# Fitting an antibody to ribosomal protein uS17

How does an antibody grip a surface where acidic and basic side chains lie side by side, among exposed backbone and scattered nonpolar groups? That is the problem posed by this site on small ribosomal subunit protein uS17 from Myxococcia. The structures and outcomes below are computed with a model, so they are plausible but untested by experiment.

Target sequence: MTETAENHNEAAQDQGNHLDRHRRRMTGIVVSTKMEKTAVVSVTRVFLHAKYRKYVRRRARYMAHDEAGACAVGDQVVIEECRPLSKHKRWVYKSTLRKKED

Starting antibody Fv: VH: EVQLVESGGGLVQPGGSLRLSCAASGFSIRISIIHWVRKAPGKGLEWVARINLQKDLIRYADSVKGRFTISADTSKNTAYLQMNSLRAEDTAVYYCSRVDTTKGLGLKYWGQGTLVTVSS VL: DIQMTQSPSSLSASVGDRVTITCRASQDIFNDLAWYQEKPGKAPKLLIYSADTLQSGVPSRFSGSRSGTDFTLTISSLQPEDFATYYCQQYFGYLSTFGQGTKVEIK

Structure prediction before any mutation:
């Protein structure tokens, strides 16, 4: 069941692209840190589908480099696009917006 | 209030050993990333080591690897830097510092430092 | 491994001047760079993190920017309290490293 929620890109993703013309920033929730120096981040995007005129929620998982091990599962983090660091790792951890509560 | 207080500095002969302490208050070192950074007389800042206890991640600068050991005692909320086989070039003010991940991985919080002098 | 080449090593400036300090990384470090201010007898103070993000409580006259592996700290209008030594620090690599420092002195 997809909830219709307008998660307007407040500023983070747009400002990230603005600050580095070739590098995007996204906000997501850390879902795994099992791999050394890697955090798996789930990003939810909401957009209007032109054909169906409905809001659609899409979730994607991204592997982000986390050299210092700063990510914990449940944290809300900012990741930034980079050159591929490995086959699947094209993002780098930038900062933590909110640590998991409870 | 976040505070870091270094102690254990002093005068030591080359080849000697010294243990520095970094007593933390206002946060738990168990879930923190702690760094040691030093500043030698007439020189700039040099990163020495970091520890992330929660992830079991420890790293050392090449200049100290094999001689220095970073550790922590969560019951005392204190990090340590054990320095062995000390050399004259290890003479410096040693700082411990804490990362606040909401500020990236920049070194947000610093102690006042403790002086280590290695001379004969 | 990752070398940070900071320039200039020192500069003289007057209150009100625009001051620019640069660091060049020997390899891509993305945005994993911080800037610090150090005054004699005091611990370093974080100014900028993630290359361009101003630490809270730091005056807006300080700014950071990145172009490839070149990073810049700018003080738009130098104040008396800004005479200090400034360092960049990369924290992308397996080992962290600092630049050599830039001493900003009164002209």
């Amino acid at each position: 069941m997809t909830e219709t929620a307008e998660n307007h890109n407040e500023a983070a993703q747009d400002q990230g692209n603005h600050l580095d013309r070739h590098r995007r920033r996204m906000t997501g929730i850390v879902v795994s840190t099992k791999m050394e120096k890697t955090a798996v981040v789930s990003v939810t995007r909401v957009f209007l589908h032109a054909k169906y005129r409905k809001y659609v929620r899409r979730r994607a998982r991204y592997m982000a480099h986390d050299e210092a091990g700063a990510c914990a599962v449940g944290d809300q983090v900012v990741i930034e696009e980079c050159r591929p660091l490995s086959k699947h790792k094209r993002w780098v951890y930038k900062s933590t917006l909110r640590k998991k509560e409870d | 209030e976040v505070q870091l207080v270094e102690s254990g500095g002093g005068l030591v002969q080359p080849g000697g050993s010294l243990r520095l302490s970094c007593a933390a208050s206002g946060f738990s070192i168990r879930i923190s990333i702690i760094h040691w950074v030093r500043k030698a007389p007439g020189k700039g800042l040099e990163w020495v080591a970091r520890i992330n206890l929660q992830k079991d991640l420890i790293r050392y600068a090449d200049s100290v690897k094999g001689r220095f050991t970073i550790s922590a005692d969560t019951s005392k909320n204190t990090a340590y830097l054990q320095m062995n086989s000390l050399r004259a070039e290890d003479t410096a003010v040693y700082y411990c510092s804490r990362v606040d991940t909401t500020k990236g991985l920049g070194l947000k919080y610093w102690g006042q430092g403790t002086l280590v002098t290695v001379s004969s | 491994d990752i070398q940070m080449t900071q320039s200039p090593s020192s500069l003289s400036a007057s209150v009100g001047d625009r001051v620019t300090i640069t660091c060049r990384a020997s390899q891509d470090i993305f945005n994993d760079l911080a800037w610090y201010q150090e005054k004699p007898g005091k611990a370093p103070k974080l100014l900028i993190y993630s290359a361009d993000t101003l630490q809270s409580g730091v005056p807006s006259r300080f700014s950071g920017s990145r172009s490839g592996t070149d990073f810049t700290l700018t003080i738009s209008s130098l104040q008396p309290e800004d005479f200090a030594t400034y360092y960049c620090q990369q924290y992308f690599g397996y080992l962290s490293t600092f630049g050599q420092g830039t001493k900003v002195e009164i002209k």

Residues are numbered sequentially along each chain. Each candidate is made from, and compared with, the incumbent: the best design so far.

1. Light-chain N31→Y + G93→R is expected to hurt and is dropped. In the incumbent, N31 in CDR-L1 hydrogen-bonds to target E80, while G93 in CDR-L3 grazes target E67. The model cannot place the candidate reliably, so its contacts are unknown and neither mutation can be singled out.

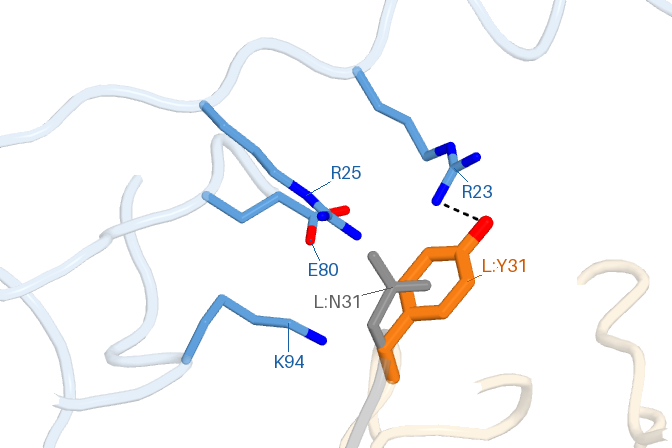
Light-chain N31→Y near target R23, R25, E80 and K94, with the old side chain gray, the new one orange and target residues blue. Each close-up shows one of several predicted models, with close polar atoms joined by dashes; only those that persist from model to model count as bonds in the text.

2. Heavy-chain R50→H + T101→W + L105→E with light-chain T53→E is less likely to bind, by the model, and is set aside. In CDR-H3, T101 originally hydrogen-bonds to target Y93 and T96, and L105 rests against target Y93; the other two positions make only glancing contact. No dependable pose emerges. Added bulk or a charge at a nonpolar contact could be responsible.

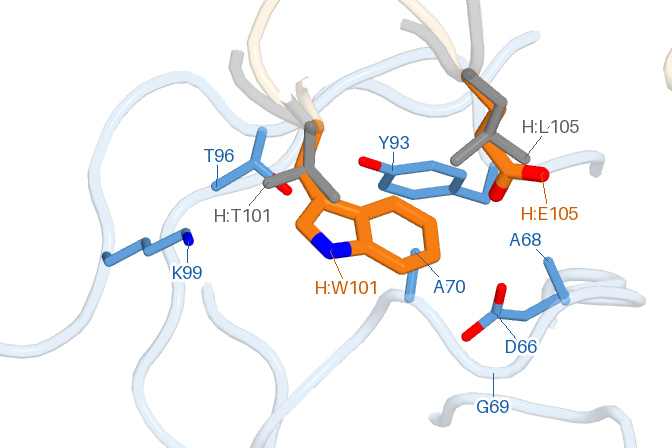
Heavy-chain T101→W + L105→E, laid onto the earlier pose near target A70, Y93, T96 and K99.

3. Light-chain F30→L leaves predicted binding about the same, so the incumbent stays. The CDR-L1 phenylalanine covers target C82, L85 and V92. Leucine gives up target L85, and light-chain F92 loses target H65, but the remaining nonpolar contact appears sufficient.

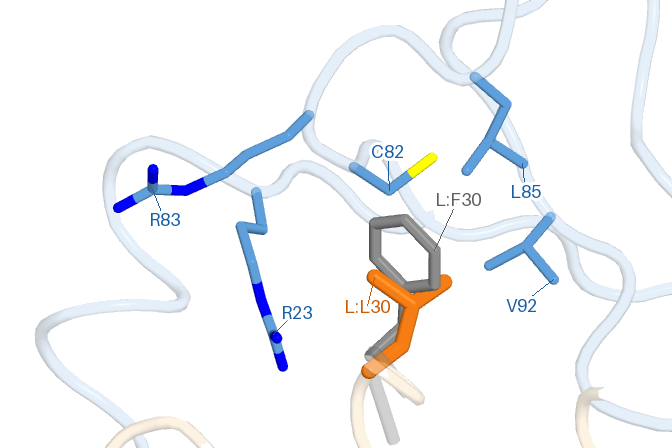
Light-chain F30→L beside target C82, L85 and V92.

4. Heavy-chain I29→L + K55→R with light-chain N31→H + F92→W is expected to help and becomes the incumbent. In CDR-H2, R55 keeps lysine's contacts with target G69 and C71 and adds a hydrogen bond to the target T33 backbone, as arginine's several donors allow. Light-chain H31 keeps the bond to target E80 and also packs against it, while the larger W92 adds target V92 to H65 and L85. Heavy-chain position 29 has no stable contact either way. Elsewhere, heavy-chain Q54 gains a bond to target K99, and heavy-chain R59 loses its salt bridge to target E36. The credit belongs to the set.

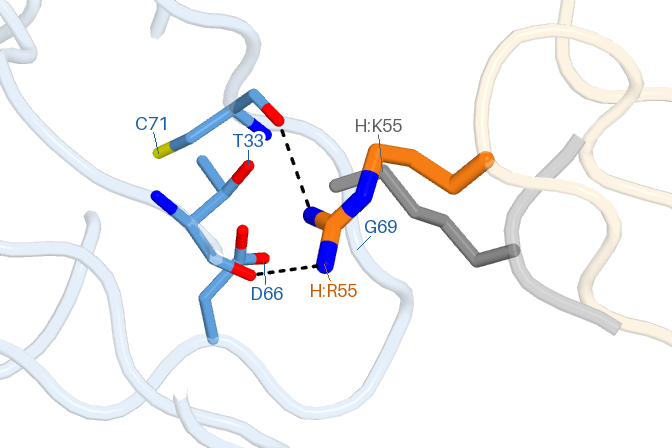
Heavy-chain K55→R beside target T33, D66, G69 and C71.

5. With light-chain G93→S, the design is more likely to bind, by the model, and serine is carried forward. It only brushes target E67 and A68, much as glycine brushed E67, so the benefit is probably indirect. Heavy-chain I31, R50 and R55 gain contacts with target K99, A68 and A72, respectively, while heavy-chain I33, N52 and R55 lose contacts with target A70, A68 and T33.

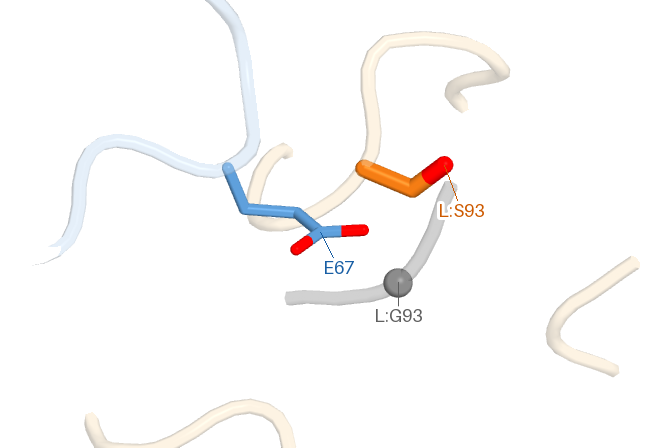
Light-chain G93→S near target E67.

6. Heavy-chain T102→S with light-chain S93→G is expected to hurt and is not kept. T102 pairs with the target T96 backbone and leans on target L97, whereas serine only skims target S95 and T96. Restoring glycine also undoes the previous mutation and several of its contact changes, so either mutation may contribute.

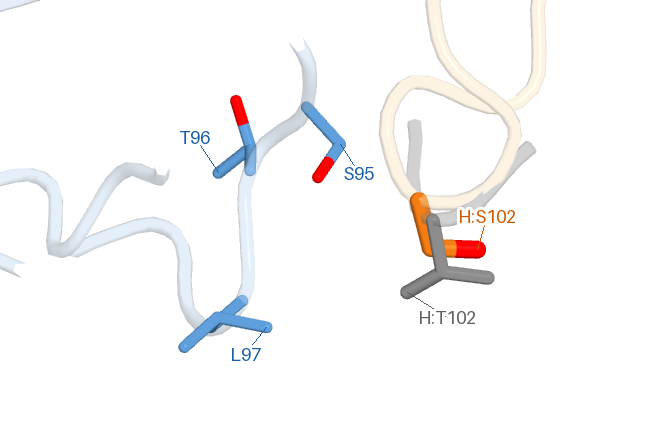
Heavy-chain T102→S beside target S95, T96 and L97.

7. Heavy-chain L57→Y + T101→S + L105→H with light-chain S50→A is far less likely to bind, by the model, and is dropped. In the incumbent, L57 touches target G69, T101 bonds to and packs against target T96, L105 covers target A70 and Y93, and S50 grazes target K94. The candidate's placement is uncertain, so disrupted packing is only a possible cause.

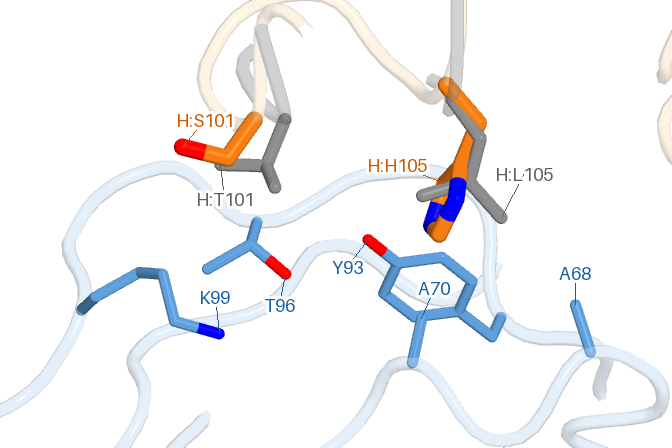
Heavy-chain L105→H + T101→S, laid onto the earlier pose near target A70, Y93 and T96.

8. Light-chain S96→G makes no clear difference to predicted binding, and serine stays. Neither residue holds a lasting target contact at this CDR-L3 position. Heavy-chain I31 loses its packing against target E101, apparently at little cost.

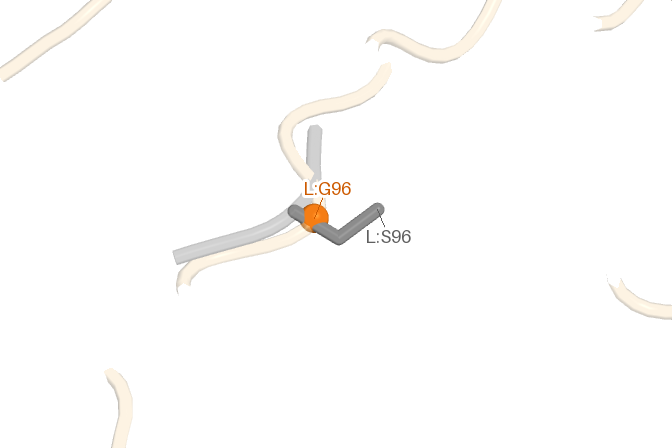
Light-chain S96→G, with no target residue close enough to draw.

9. Heavy-chain G106→S with light-chain H31→D is expected to help, and both mutations enter the incumbent. H31 by now makes only faint contact with target R23 and E80. Aspartate forms a salt bridge to that arginine, which may outweigh repulsion from the nearby glutamate. Light-chain W92 also gains a backbone hydrogen bond with target A68. Heavy-chain position 106 has no stable contact before or after, but an effect on loop shape cannot be excluded.

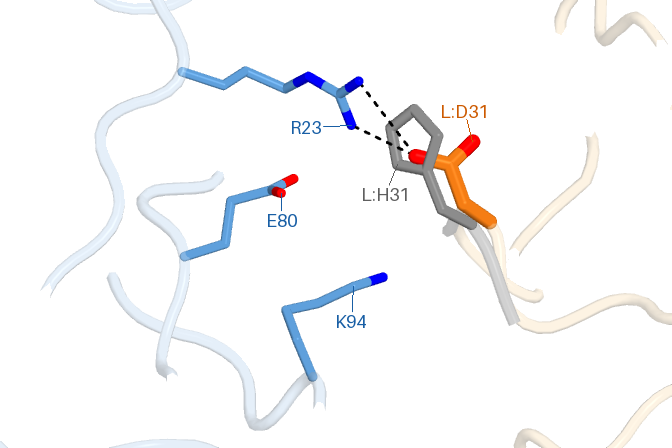
Light-chain H31→D near target R23, E80 and K94.

10. For light-chain D32→G, the model predicts little change, and the incumbent stands. Glycine loses the salt bridge to target K94, but neighboring light-chain D31 picks it up. One acid seems able to cover for the other.

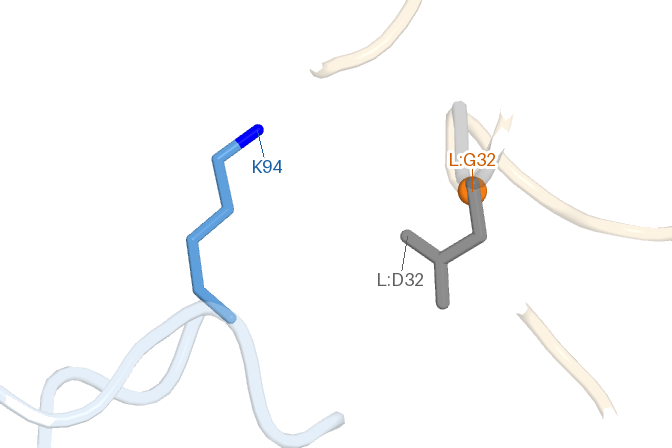
Light-chain D32→G beside target K94.

11. Heavy-chain T101→Q is about as likely to bind, by the model, and is not adopted. Glutamine preserves the backbone pairing and packing with target T96 and adds hydrogen bonds to target A70, Y93 and K99. Light-chain W92, however, loses its bond to target A68. That loss, or the cost of stripping water from polar groups, may cancel the additions.

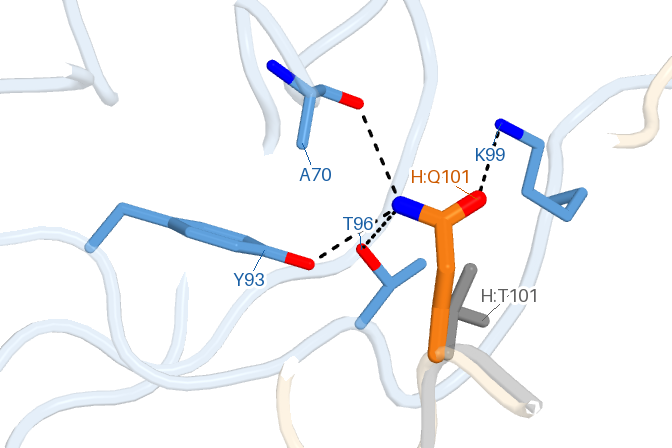
Heavy-chain T101→Q among target A70, Y93, T96 and K99.

12. Heavy-chain I31→L + T101→I + T102→S with light-chain F30→L is expected to hurt greatly and is discarded. L31 in CDR-H1 adds contact with target D102, and I101 with target K99. Yet I101 lacks threonine's hydroxyl bond to target T96, S102 loses its backbone pairing there, and light-chain L30 trades target C82 and L85 for V92. The salt bridge from heavy-chain R30 to target D102 and the bond from light-chain W92 to target A68 also disappear. The losses plausibly add up.

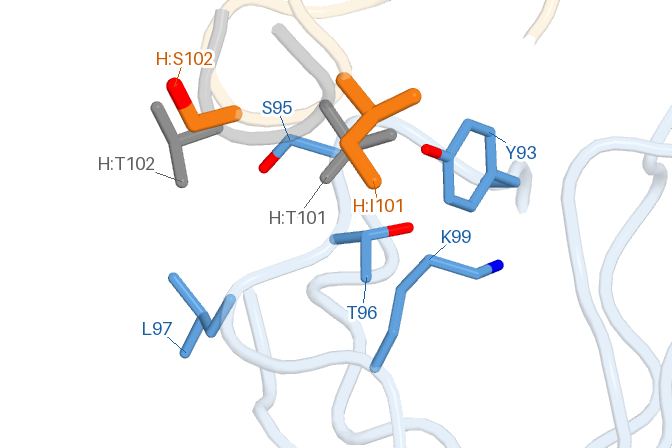
Heavy-chain T101→I + T102→S near target S95, T96, L97 and K99.

13. Heavy-chain I31→Y + R55→W with light-chain W92→R + S93→Y makes binding much less likely, by the model, and is dropped. In the incumbent, R55 forms a salt bridge to target D66 and bonds to the target G69 and C71 backbone, a network tryptophan is unlikely to reproduce. W92 packs against target H65, E67 and V92, I31 lies on target K99 and E101, and S93 makes only light contact. With no trustworthy new pose, the damage cannot be apportioned.

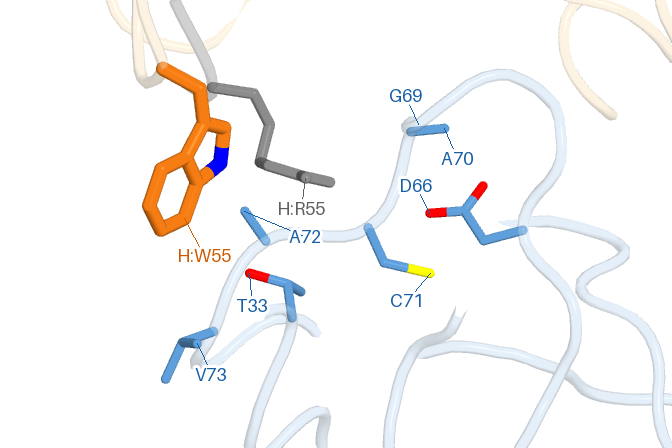
Heavy-chain R55→W, laid onto the earlier pose near target T33, D66, G69, C71 and A72.

14. Heavy-chain T101→R is expected to hurt substantially, so threonine stays. Arginine keeps the backbone pairing with target T96 but loses the hydroxyl bond, and it packs against target K99, bringing two positive charges together. Heavy-chain T102 also loses its pairing with target T96. Since glutamine is tolerated, charge is a likelier cause than length alone.

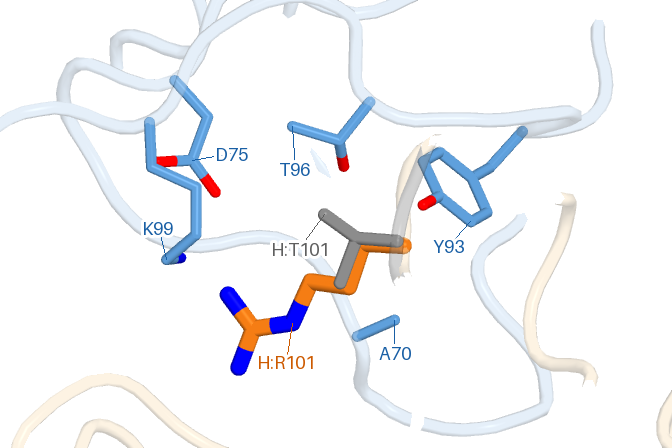
Heavy-chain T101→R near target Y93, T96 and K99, with the old binder laid onto the new pose.

15. With heavy-chain T101→I + G104→N, the design is far less likely to bind, by the model, and is set aside. Isoleucine removes the hydroxyl that bonds to target T96, while asparagine adds a side chain where glycine skirts target K94 and S95. Either could unsettle CDR-H3, but the model offers no reliable pose to check.

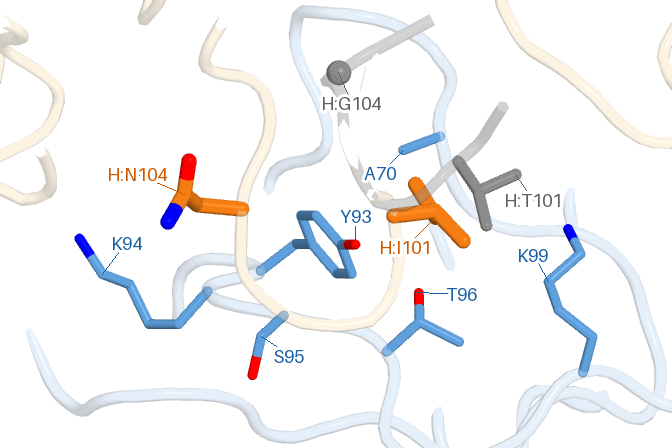
Heavy-chain T101→I + G104→N near target Y93, K94, S95 and T96.

16. Heavy-chain G104→R is expected to hurt badly and is rejected. Unlike glycine, arginine packs against target K94 and bonds to its backbone. It also brings positive charge near target R25 and K94, and light-chain D32 loses its salt bridge to that lysine. The electrostatic cost appears to exceed the value of the new contacts.

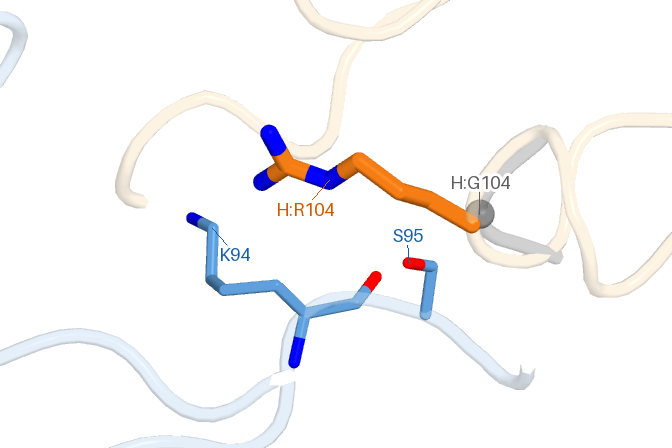
Heavy-chain G104→R beside target K94 and S95.

17. Heavy-chain R50→Y with light-chain Y91→R is much less likely to bind, by the model, and the incumbent stays. Y50 retains the hydrogen bond to the target A68 backbone, while R91 loses tyrosine's faint contact with that residue. The pose shifts: heavy-chain R30, R55 and L57 lose contacts with target D102, A72 and G69, respectively. New contacts from heavy-chain R55 to target G69 and light-chain D31 to target K94 seem not to compensate. Which mutation drives the shift is unclear.

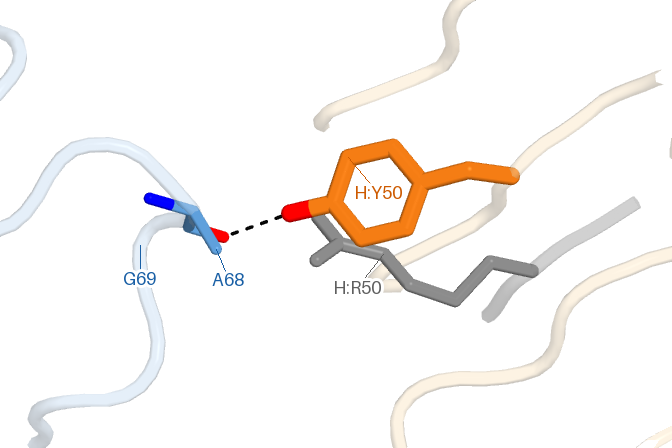
Heavy-chain R50→Y beside target A68 and G69.

The best design overall is candidate 9, carrying heavy-chain I29→L + K55→R + G106→S and light-chain N31→D + F92→W + G93→S. By the model, it is far more likely to bind than the starting antibody, and its interface is predicted with confidence.

Final sequence: VH: EVQLVESGGGLVQPGGSLRLSCAASGFSLRISIIHWVRKAPGKGLEWVARINLQRDLIRYADSVKGRFTISADTSKNTAYLQMNSLRAEDTAVYYCSRVDTTKGLSLKYWGQGTLVTVSS VL: DIQMTQSPSSLSASVGDRVTITCRASQDIFDDLAWYQEKPGKAPKLLIYSADTLQSGVPSRFSGSRSGTDFTLTISSLQPEDFATYYCQQYWSYLSTFGQGTKVEIK

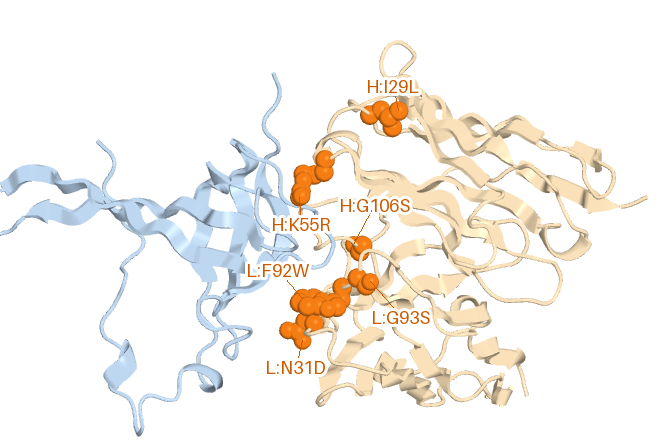
The final complex, with the target pale blue, the binder pale orange and side chains that differ from the start as orange spheres.

At the target loop from D66 to A72, the predictions favor hydrogen-bond donors that reach exposed backbone: heavy-chain R50, N52 and R55, the last also pairing with target D66. For packing, they favor a large aromatic at light-chain 92 against target H65 and V92, phenylalanine or leucine at light-chain 30 near target C82, and leucine at heavy-chain 105 against target Y93. Several of these preferences rest on combined mutations; the advantage of serine over glycine at light-chain 93 is seen in isolation.

Along the target strand around T96, the predictions favor preserving backbone pairing through heavy-chain 101 and 102, with threonine or neutral glutamine at 101, threonine at 102 and glycine nearby at 104. Acids at light-chain 28, 31 and 32 suit target R83, R23 and K94, although the acid at 32 appears dispensable when 31 can replace it. The changes to avoid are those that break the backbone pairing or put positive charge at heavy-chain 101 or 104, beside target K99 and K94, even when they add contacts.